Substitutions in a minibinder directed at a PAC domain-containing protein

The target is a PAC domain-containing protein from the Bacteroidota/Chlorobiota group.

Target sequence: MKIEISNGELVDKWTIVTIKLERIEDDAALENIRRESNLLTEGIQHLKVSNDLIGKLLEINIALWDVEDTLREMEGKQEFGEEFINTARSVYLLNDDRARIKKEINEQTNSLLVEEKSYKEYEVK

Starting minibinder sequence: MTPEEKRKRKKRVLILFAQLNLQLFEVTLKSNGEVNEESQRDAQRLEDIIERMKRASDESFQAVVDEFERALKEAEAR

Predicted structure:
């Protein structure tokens, strides 16, 4: 089965899968994730993405994973004060950064598919 | 985030980045039909350096990262 995605989305998934391989402990899940990692790496091998953009996207996705873990921990403790709010606001900011880096990857690699703007603000009828 | 937390995140980013490059090196060898004793030794060397990054002290960490980058360039030049 083939799914057409932008080069930025491909690299994004590639960095996320690598974080999963580090963080997830279930052996059955790890086997599936390694298979996905190999397929994504096959797609990446022919792209000329700069190390700078890969590193930035990896750092953003690591930060998002950590923020999500922190929010789940606070939810379990029912801690919804200022720290919770500030941590939750960082999700929005990190996702904006993530989208910007994916756009830069699309431009750098002349991606056939381009993922622009979130549909959250407007819909085209 | 504290300066120490930022430093720890940066180290983690560099280790995972090295792992991505090793994956890419290995997939590229397979795709090109270039898996042999020499390229397997190169892949093992790169993997060993990554394991050393994970164990490196704060003082030695960057030197081990630099070693990985040199070893990768040498392996790719073959």
């Amino acid at each position: 089965m083939k799914i057409e995605i932008s080069n930025g989305e491909l690299v994004d998934k590639w960095t996320i899968v690598t974080i999963k391989l580090e963080r997830i402990e279930d052996d059955a899940a790890l086997e599936n994730i390694r298979r996905e990692s190999n397929l994504l790496t096959e797609g990446i091998q022919h792209l000329k993405v700069s190390n700078d953009l890969i590193g930035k996207l990896l750092e953003i996705n690591i930060a998002l994973w950590d923020v999500e873990d922190t929010l789940r921990e606070m939810e379990g403790k029912q801690e919804f004060g200022e720290e919770f709010i500030n941590t939750a606001r960082s999700v929005y900011l990190l996702n904006d950064d993530r989208a910007r880096i994916k756009k830069e990857i699309n431009e750098q690699t002349n991606s056939l598919l381009v993922e622009e703007k979130s549909y959250k603000e407007y819909e085209v009828k | 985030m504290t300066p120490e937390e930022k430093r720890k995140r940066k180290k983690r980013v560099l280790i995972l980045f090295a792992q991505l490059n090793l994956q890419l090196f290995e997939v590229t060898l397979k795709s090109n039909g270039e898996v042999n004793e020499e390229s397997q030794r190169d892949a093992q060397r790169l993997e060993d350096i990554i394991e050393r990054m994970k164990r490196a002290s704060d003082e030695s960490f960057q030197a081990v990262v630099d070693e990985f980058e040199r070893a990768l360039k040498e392996a790719e030049a073959r």

The structures and binding effects described here, however reasonable they appear, are computed and not measured.

The first variant, R12Y+F17W, leaves computed binding about level with the starting design. On the binder's first helix, R12 gives up salt bridges to target E22 and D66, while the tyrosine hydrogen-bonds to target E22 and R23 and rests against I62. W17 loses the phenylalanine's contact with target I54 but forms a hydrogen bond to N51. Gains and losses may cancel, and the starting design remains the incumbent, the design against which variants are judged.

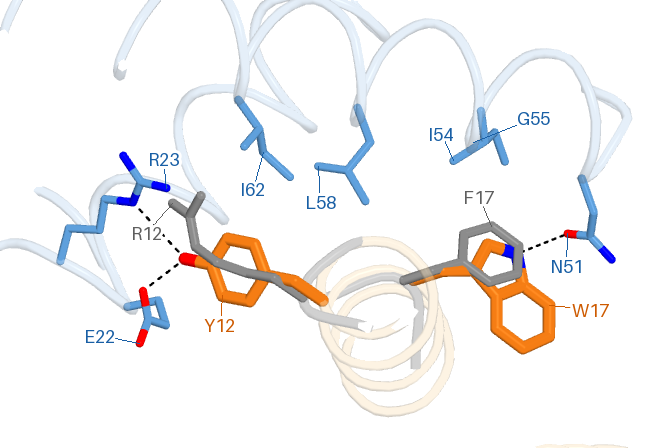
R12Y+F17W near target E22, R23, N51, I54 and I62, with old side chains in gray, new ones in orange and target residues in blue. These views use one predicted model apiece and draw its polar contacts as dashes; the description keeps to bonds found in a majority of the models.

R9Y+L20I+L24N is expected to reduce affinity greatly. The binder adopts a different pose, in which Y9 lies against target T18, I19, E22, L58 and I62, without the arginine's salt bridge to D66. I20 moves from target W14 and T18 to I44, and N24 only grazes K48, where leucine met W14, T41, I44 and Q45. Several anchors change together, so the shift cannot be traced to one.

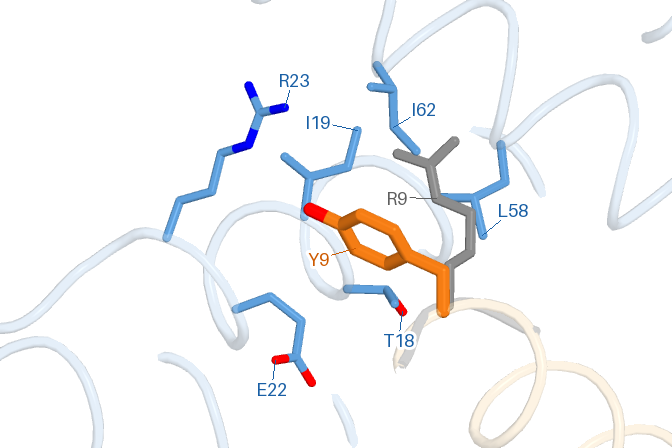
R9Y near target T18, I19, E22, R23, L58 and I62, with the old binder superimposed on the new pose.

With V27T+S31P, computed binding goes down sharply, and no reliable complex emerges. In the incumbent, V27 touches target T41 and E42, and S31 hydrogen-bonds to target Q45. Threonine replaces a methyl group with a hydroxyl, while proline removes the serine hydroxyl and may distort the end of the helix.

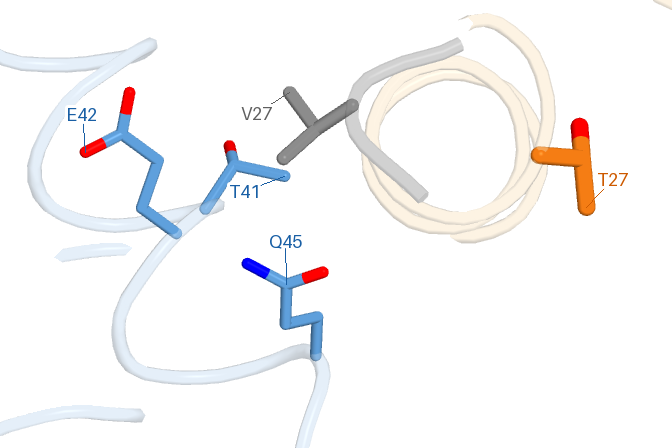
V27T near target T41, E42 and Q45, with the variant placed in the earlier design's pose.

Q19S+L20N+Q23N is expected to hurt considerably. Binder position 19 has little contact to lose. N20 still meets target W14 and T18, even hydrogen-bonding to the latter, but puts a polar amide where leucine offered a hydrophobic surface. N23, one methylene shorter than glutamine, loses the hydrogen bond to target S37. Poorer burial and shorter reach are both plausible causes.

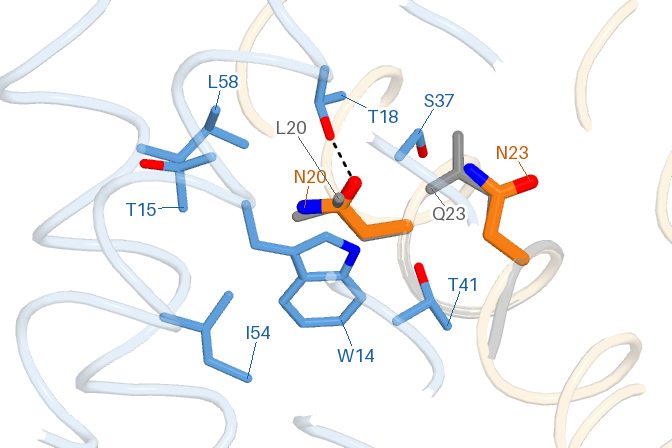
L20N+Q23N near target W14, T18, S37 and T41.

Computed binding also falls steeply for R9G+Q23E+S31K, which cannot be placed on the target with confidence. Glycine removes a side chain that lay across target I62 and A63 and paired with D66. Glutamate cannot donate hydrogen bonds as Q23 can, and lysine is much longer than the serine that bonded to target Q45. Without a dependable structure, these explanations remain conjecture.

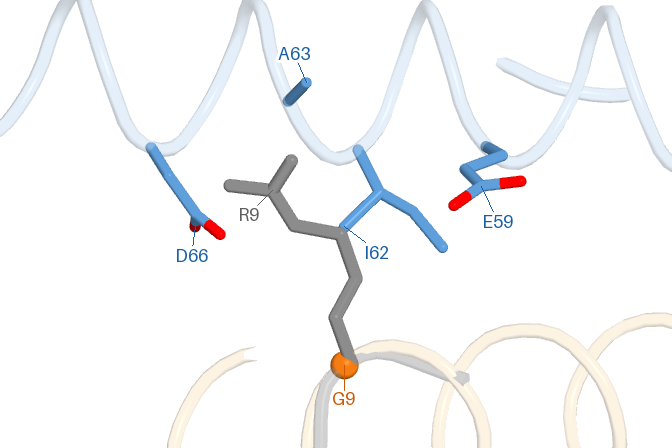
R9G near target E59, I62, A63 and D66, with the variant placed in the earlier design's pose.

F17H+N21R+K73A is expected to enhance affinity, and it becomes the incumbent. H17 lies against target N51 and G55, where phenylalanine met N51 and I54. One helical turn along, R21 reaches target N51, which the shorter asparagine did not. Position 73, on the binder's third helix, stays off the interface. A polar ring and a long neighbor may suit the surface around N51, although no substitution is tested alone.

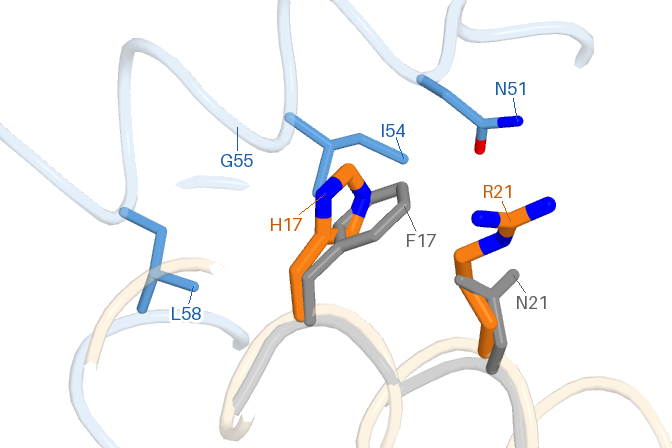
F17H+N21R near target N51, I54, G55 and L58.

For R9A+L24I, the prediction is a large drop in binding. Alanine loses the arginine's hold on target I62, A63 and D66, whereas I24 keeps the leucine's partners, target W14, T41, I44 and Q45. The contacts therefore implicate position 9, but isoleucine, branched close to the backbone, may also fit less well than its contacts imply.

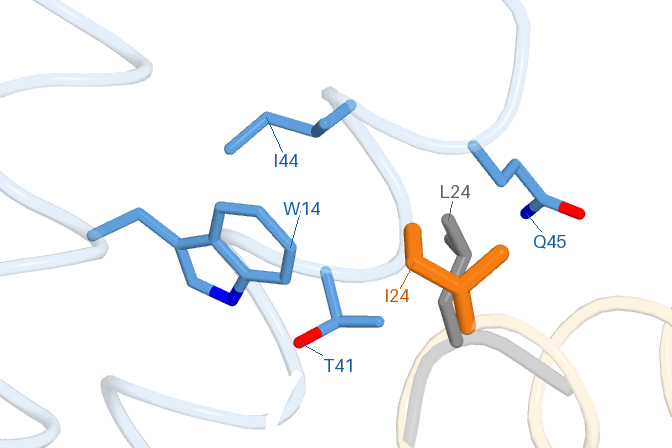
L24I near target W14, T41, I44 and Q45.

Computed binding goes up with L20M+T28Q, and both substitutions are carried forward in the new incumbent. M20 retains the leucine's contacts with target W14 and T18 and extends to T15, I54 and L58. Q28, like the threonine before it, only brushes target Q45. The likelier source of the gain is methionine, whose flexible, unbranched chain appears to fill this largely hydrophobic site more completely.

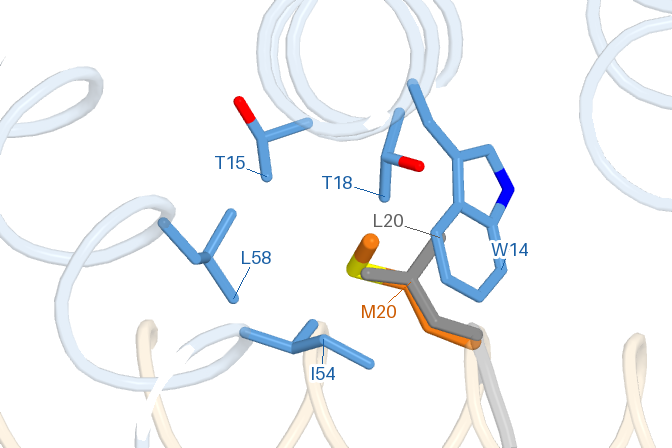
L20M near target W14, T15, T18, I54 and L58.

E4A+R12E is expected to make little difference, and the incumbent stands. Binder position 4 has no lasting contact in either form. R12 pairs with target E22 and D66 but sits close to the like-charged R23, whereas E12 pairs with R23 and touches I62. Because the target presents both charges here, a reversal can plausibly exchange one set of partners for another.

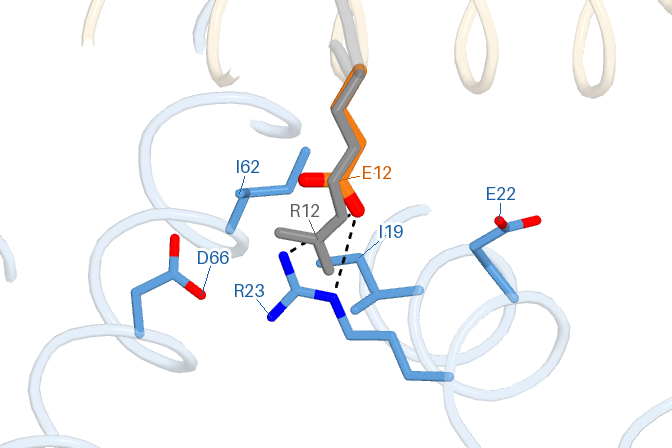
R12E near target E22, R23, I62 and D66.

Q19E+E34L likewise leaves predicted affinity essentially unchanged and is not retained. Neither position 19 on the binder's first helix nor position 34 in the following loop engages the target consistently, before or after substitution. This probably explains why their changes in charge matter so little.

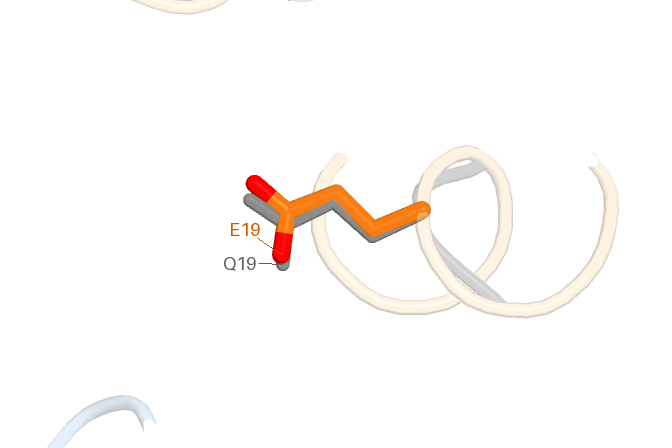
Q19E, with no target residue near enough to be drawn.

H17L+Q28S+Q44K is expected to hurt badly, and its binding pose is unresolved. In the incumbent, H17 hydrogen-bonds to the backbone of target N51, which a leucine side chain cannot do. Binder Q28 is peripheral, and binder Q44, on the second helix, is away from the interface. Position 17 is the natural suspect, though the hydrogen bond cannot be the whole explanation, since the starting phenylalanine supports a pose without it.

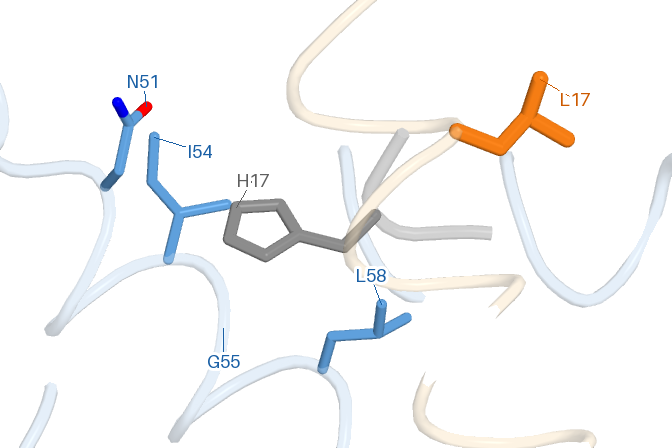
H17L near target N51, I54, G55 and L58, with the variant placed in the earlier design's pose.

Under V13N+V27S, computed binding goes down. N13 keeps the valine's contact with target I62 but loses E59. S27 hydrogen-bonds to target Q45, where valine lay against T41, E42 and Q45. Binder Q28 gains a bond to the backbone of Q45, while binder R12, Q23 and L24 lose links to target E22, N38 and T41, respectively. The new hydrogen bonds seem not to repay the lost nonpolar contact.

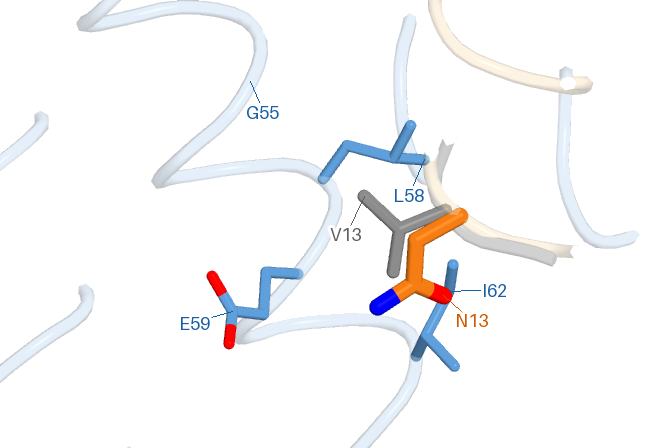
V13N near target G55, L58, E59 and I62.

H17P+L24Q is expected to reduce affinity severely, and it yields no trustworthy pose. Proline removes the ring that met target N51 and G55 and, lacking a backbone NH, is likely to disrupt the middle of the binding helix. Glutamine introduces a polar group where L24 rested against target W14, T41 and Q45. Either change might be enough.

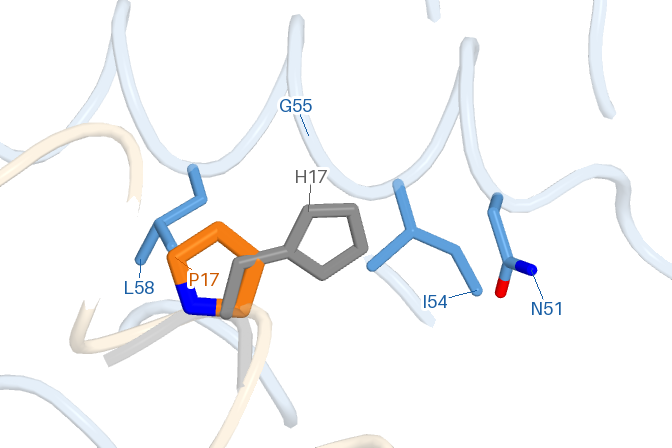
H17P near target N51, I54, G55 and L58, with the variant placed in the earlier design's pose.

With R9H+L16Q, computed binding holds roughly steady, so the incumbent is kept. H9 lacks the salt bridge to target D66 but still covers I62 and A63 and adds E59. Q16 preserves the leucine's contact with target E22 and hydrogen-bonds to the backbone of T18. Unless Q16 is compensating, coverage of I62 and A63 may matter more than charge at position 9. This would fit the poor results with glycine and alanine, and with tyrosine, which sits elsewhere on the target.

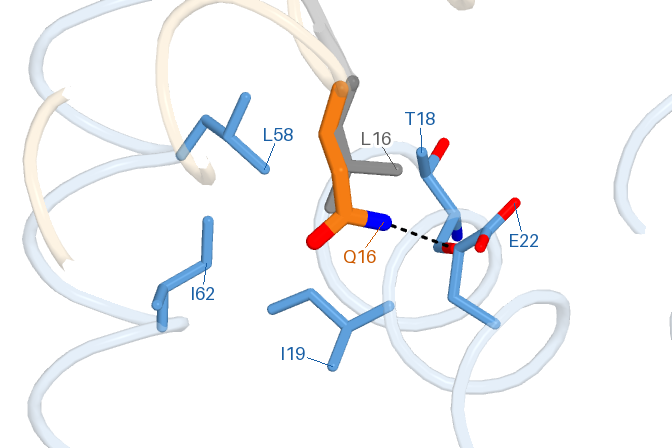
L16Q near target T18, I19, E22, L58 and I62.

A large loss of affinity is predicted for R12H+R21F+Q28S. H12 replaces the salt bridges to target E22 and D66 with a hydrogen bond to E22 and contact with I62, while F21 still touches target N51 and S28 remains marginal. Elsewhere, binder H17 loses its bond to the N51 backbone, and binder V27 loses target Q45. Tyrosine and glutamate were tolerated at position 12, and the H17 bond also vanished harmlessly with E4A+R12E, so the contacts do not explain the size of this loss.

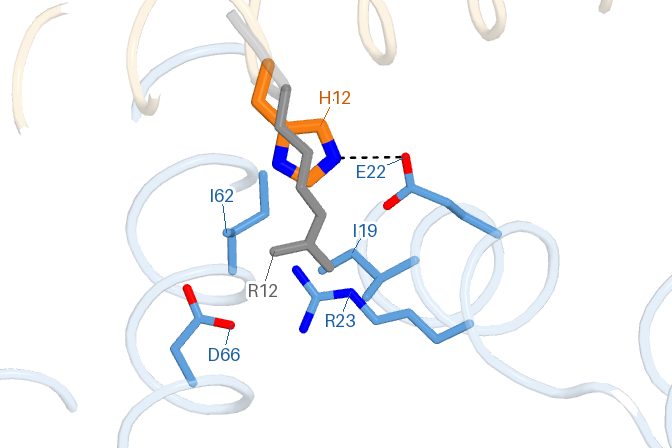
R12H near target E22, R23, I62 and D66.

M20V+R21L+Q23Y sends computed binding far down. V20 reaches target W14 and T18 but no longer T15, I54 or L58, while L21 maintains contact with target N51. In the incumbent, Q23 hydrogen-bonds to target W14, S37, N38 and T41; tyrosine forms none of these bonds and merely leans on T41. An underfilled hydrophobic site and a dismantled polar network probably both contribute.

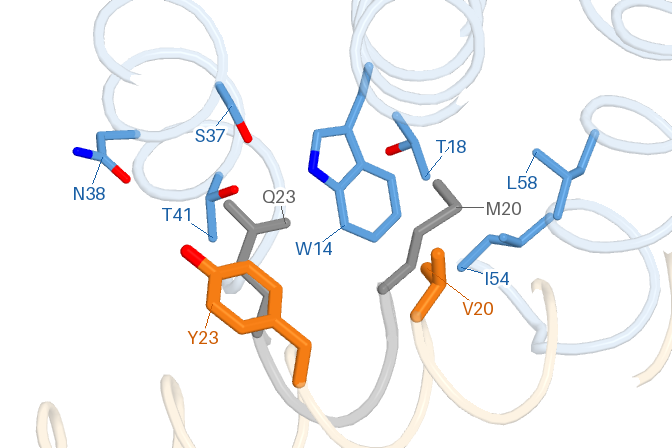
M20V+Q23Y near target W14, T18, S37, N38, T41, I54 and L58.

M20Q+L24S+Q28V is expected to hurt greatly. Q20 hydrogen-bonds to target T18 and keeps W14, but gives up T15, I54 and L58. S24 bonds to target Q45 while leaving W14 and T41, and V28 settles against Q45. As with asparagine at position 20, added hydrogen bonds appear to be a poor exchange for hydrophobic burial around target W14.

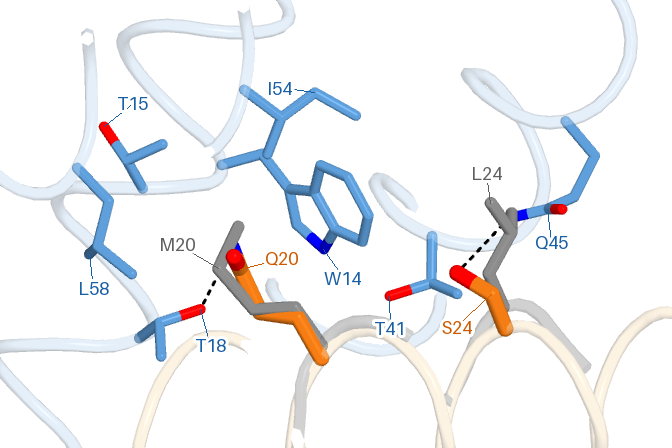
M20Q+L24S near target W14, T15, T18, T41, Q45, I54 and L58.

The best design overall carries F17H+L20M+N21R+T28Q+K73A. Its interface is modelled with confidence, and its computed binding is far above that of the starting design.

Final minibinder sequence: MTPEEKRKRKKRVLILHAQMRLQLFEVQLKSNGEVNEESQRDAQRLEDIIERMKRASDESFQAVVDEFERALAEAEAR

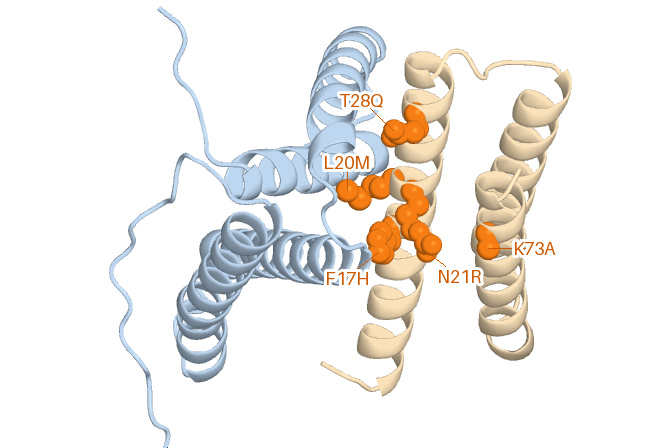
The final complex, with the target in pale blue, the binder in pale orange and side chains that differ from the start as orange spheres.

Taken together, the predictions favor a binder that presents one unbroken helix with a hydrophobic center, although every preference is inferred from combined substitutions. That center is best served by methionine at position 20, spanning target W14, T15, T18, I54 and L58, and leucine at 24, against target W14, T41 and Q45. Valines at 13 and 27 flank it. Glutamine at 23 has the reach and hydrogen-bonding groups for target W14, S37, N38 and T41, and serine at 31 bonds to target Q45. Histidine at 17 with arginine at 21 is the favored pairing near target N51. Position 9 appears to need a side chain that covers target I62 and A63, as arginine and histidine do.

The predictions allow more freedom at binder positions 12 and 16, and at 4, 19 and 34, which lie off the interface. They weigh against proline along the binding helix, very small residues at 9, polar or β-branched residues at 20 and 24, and replacement of Q23. More generally, they disfavor giving up close nonpolar contact for an additional hydrogen bond in the center of the interface.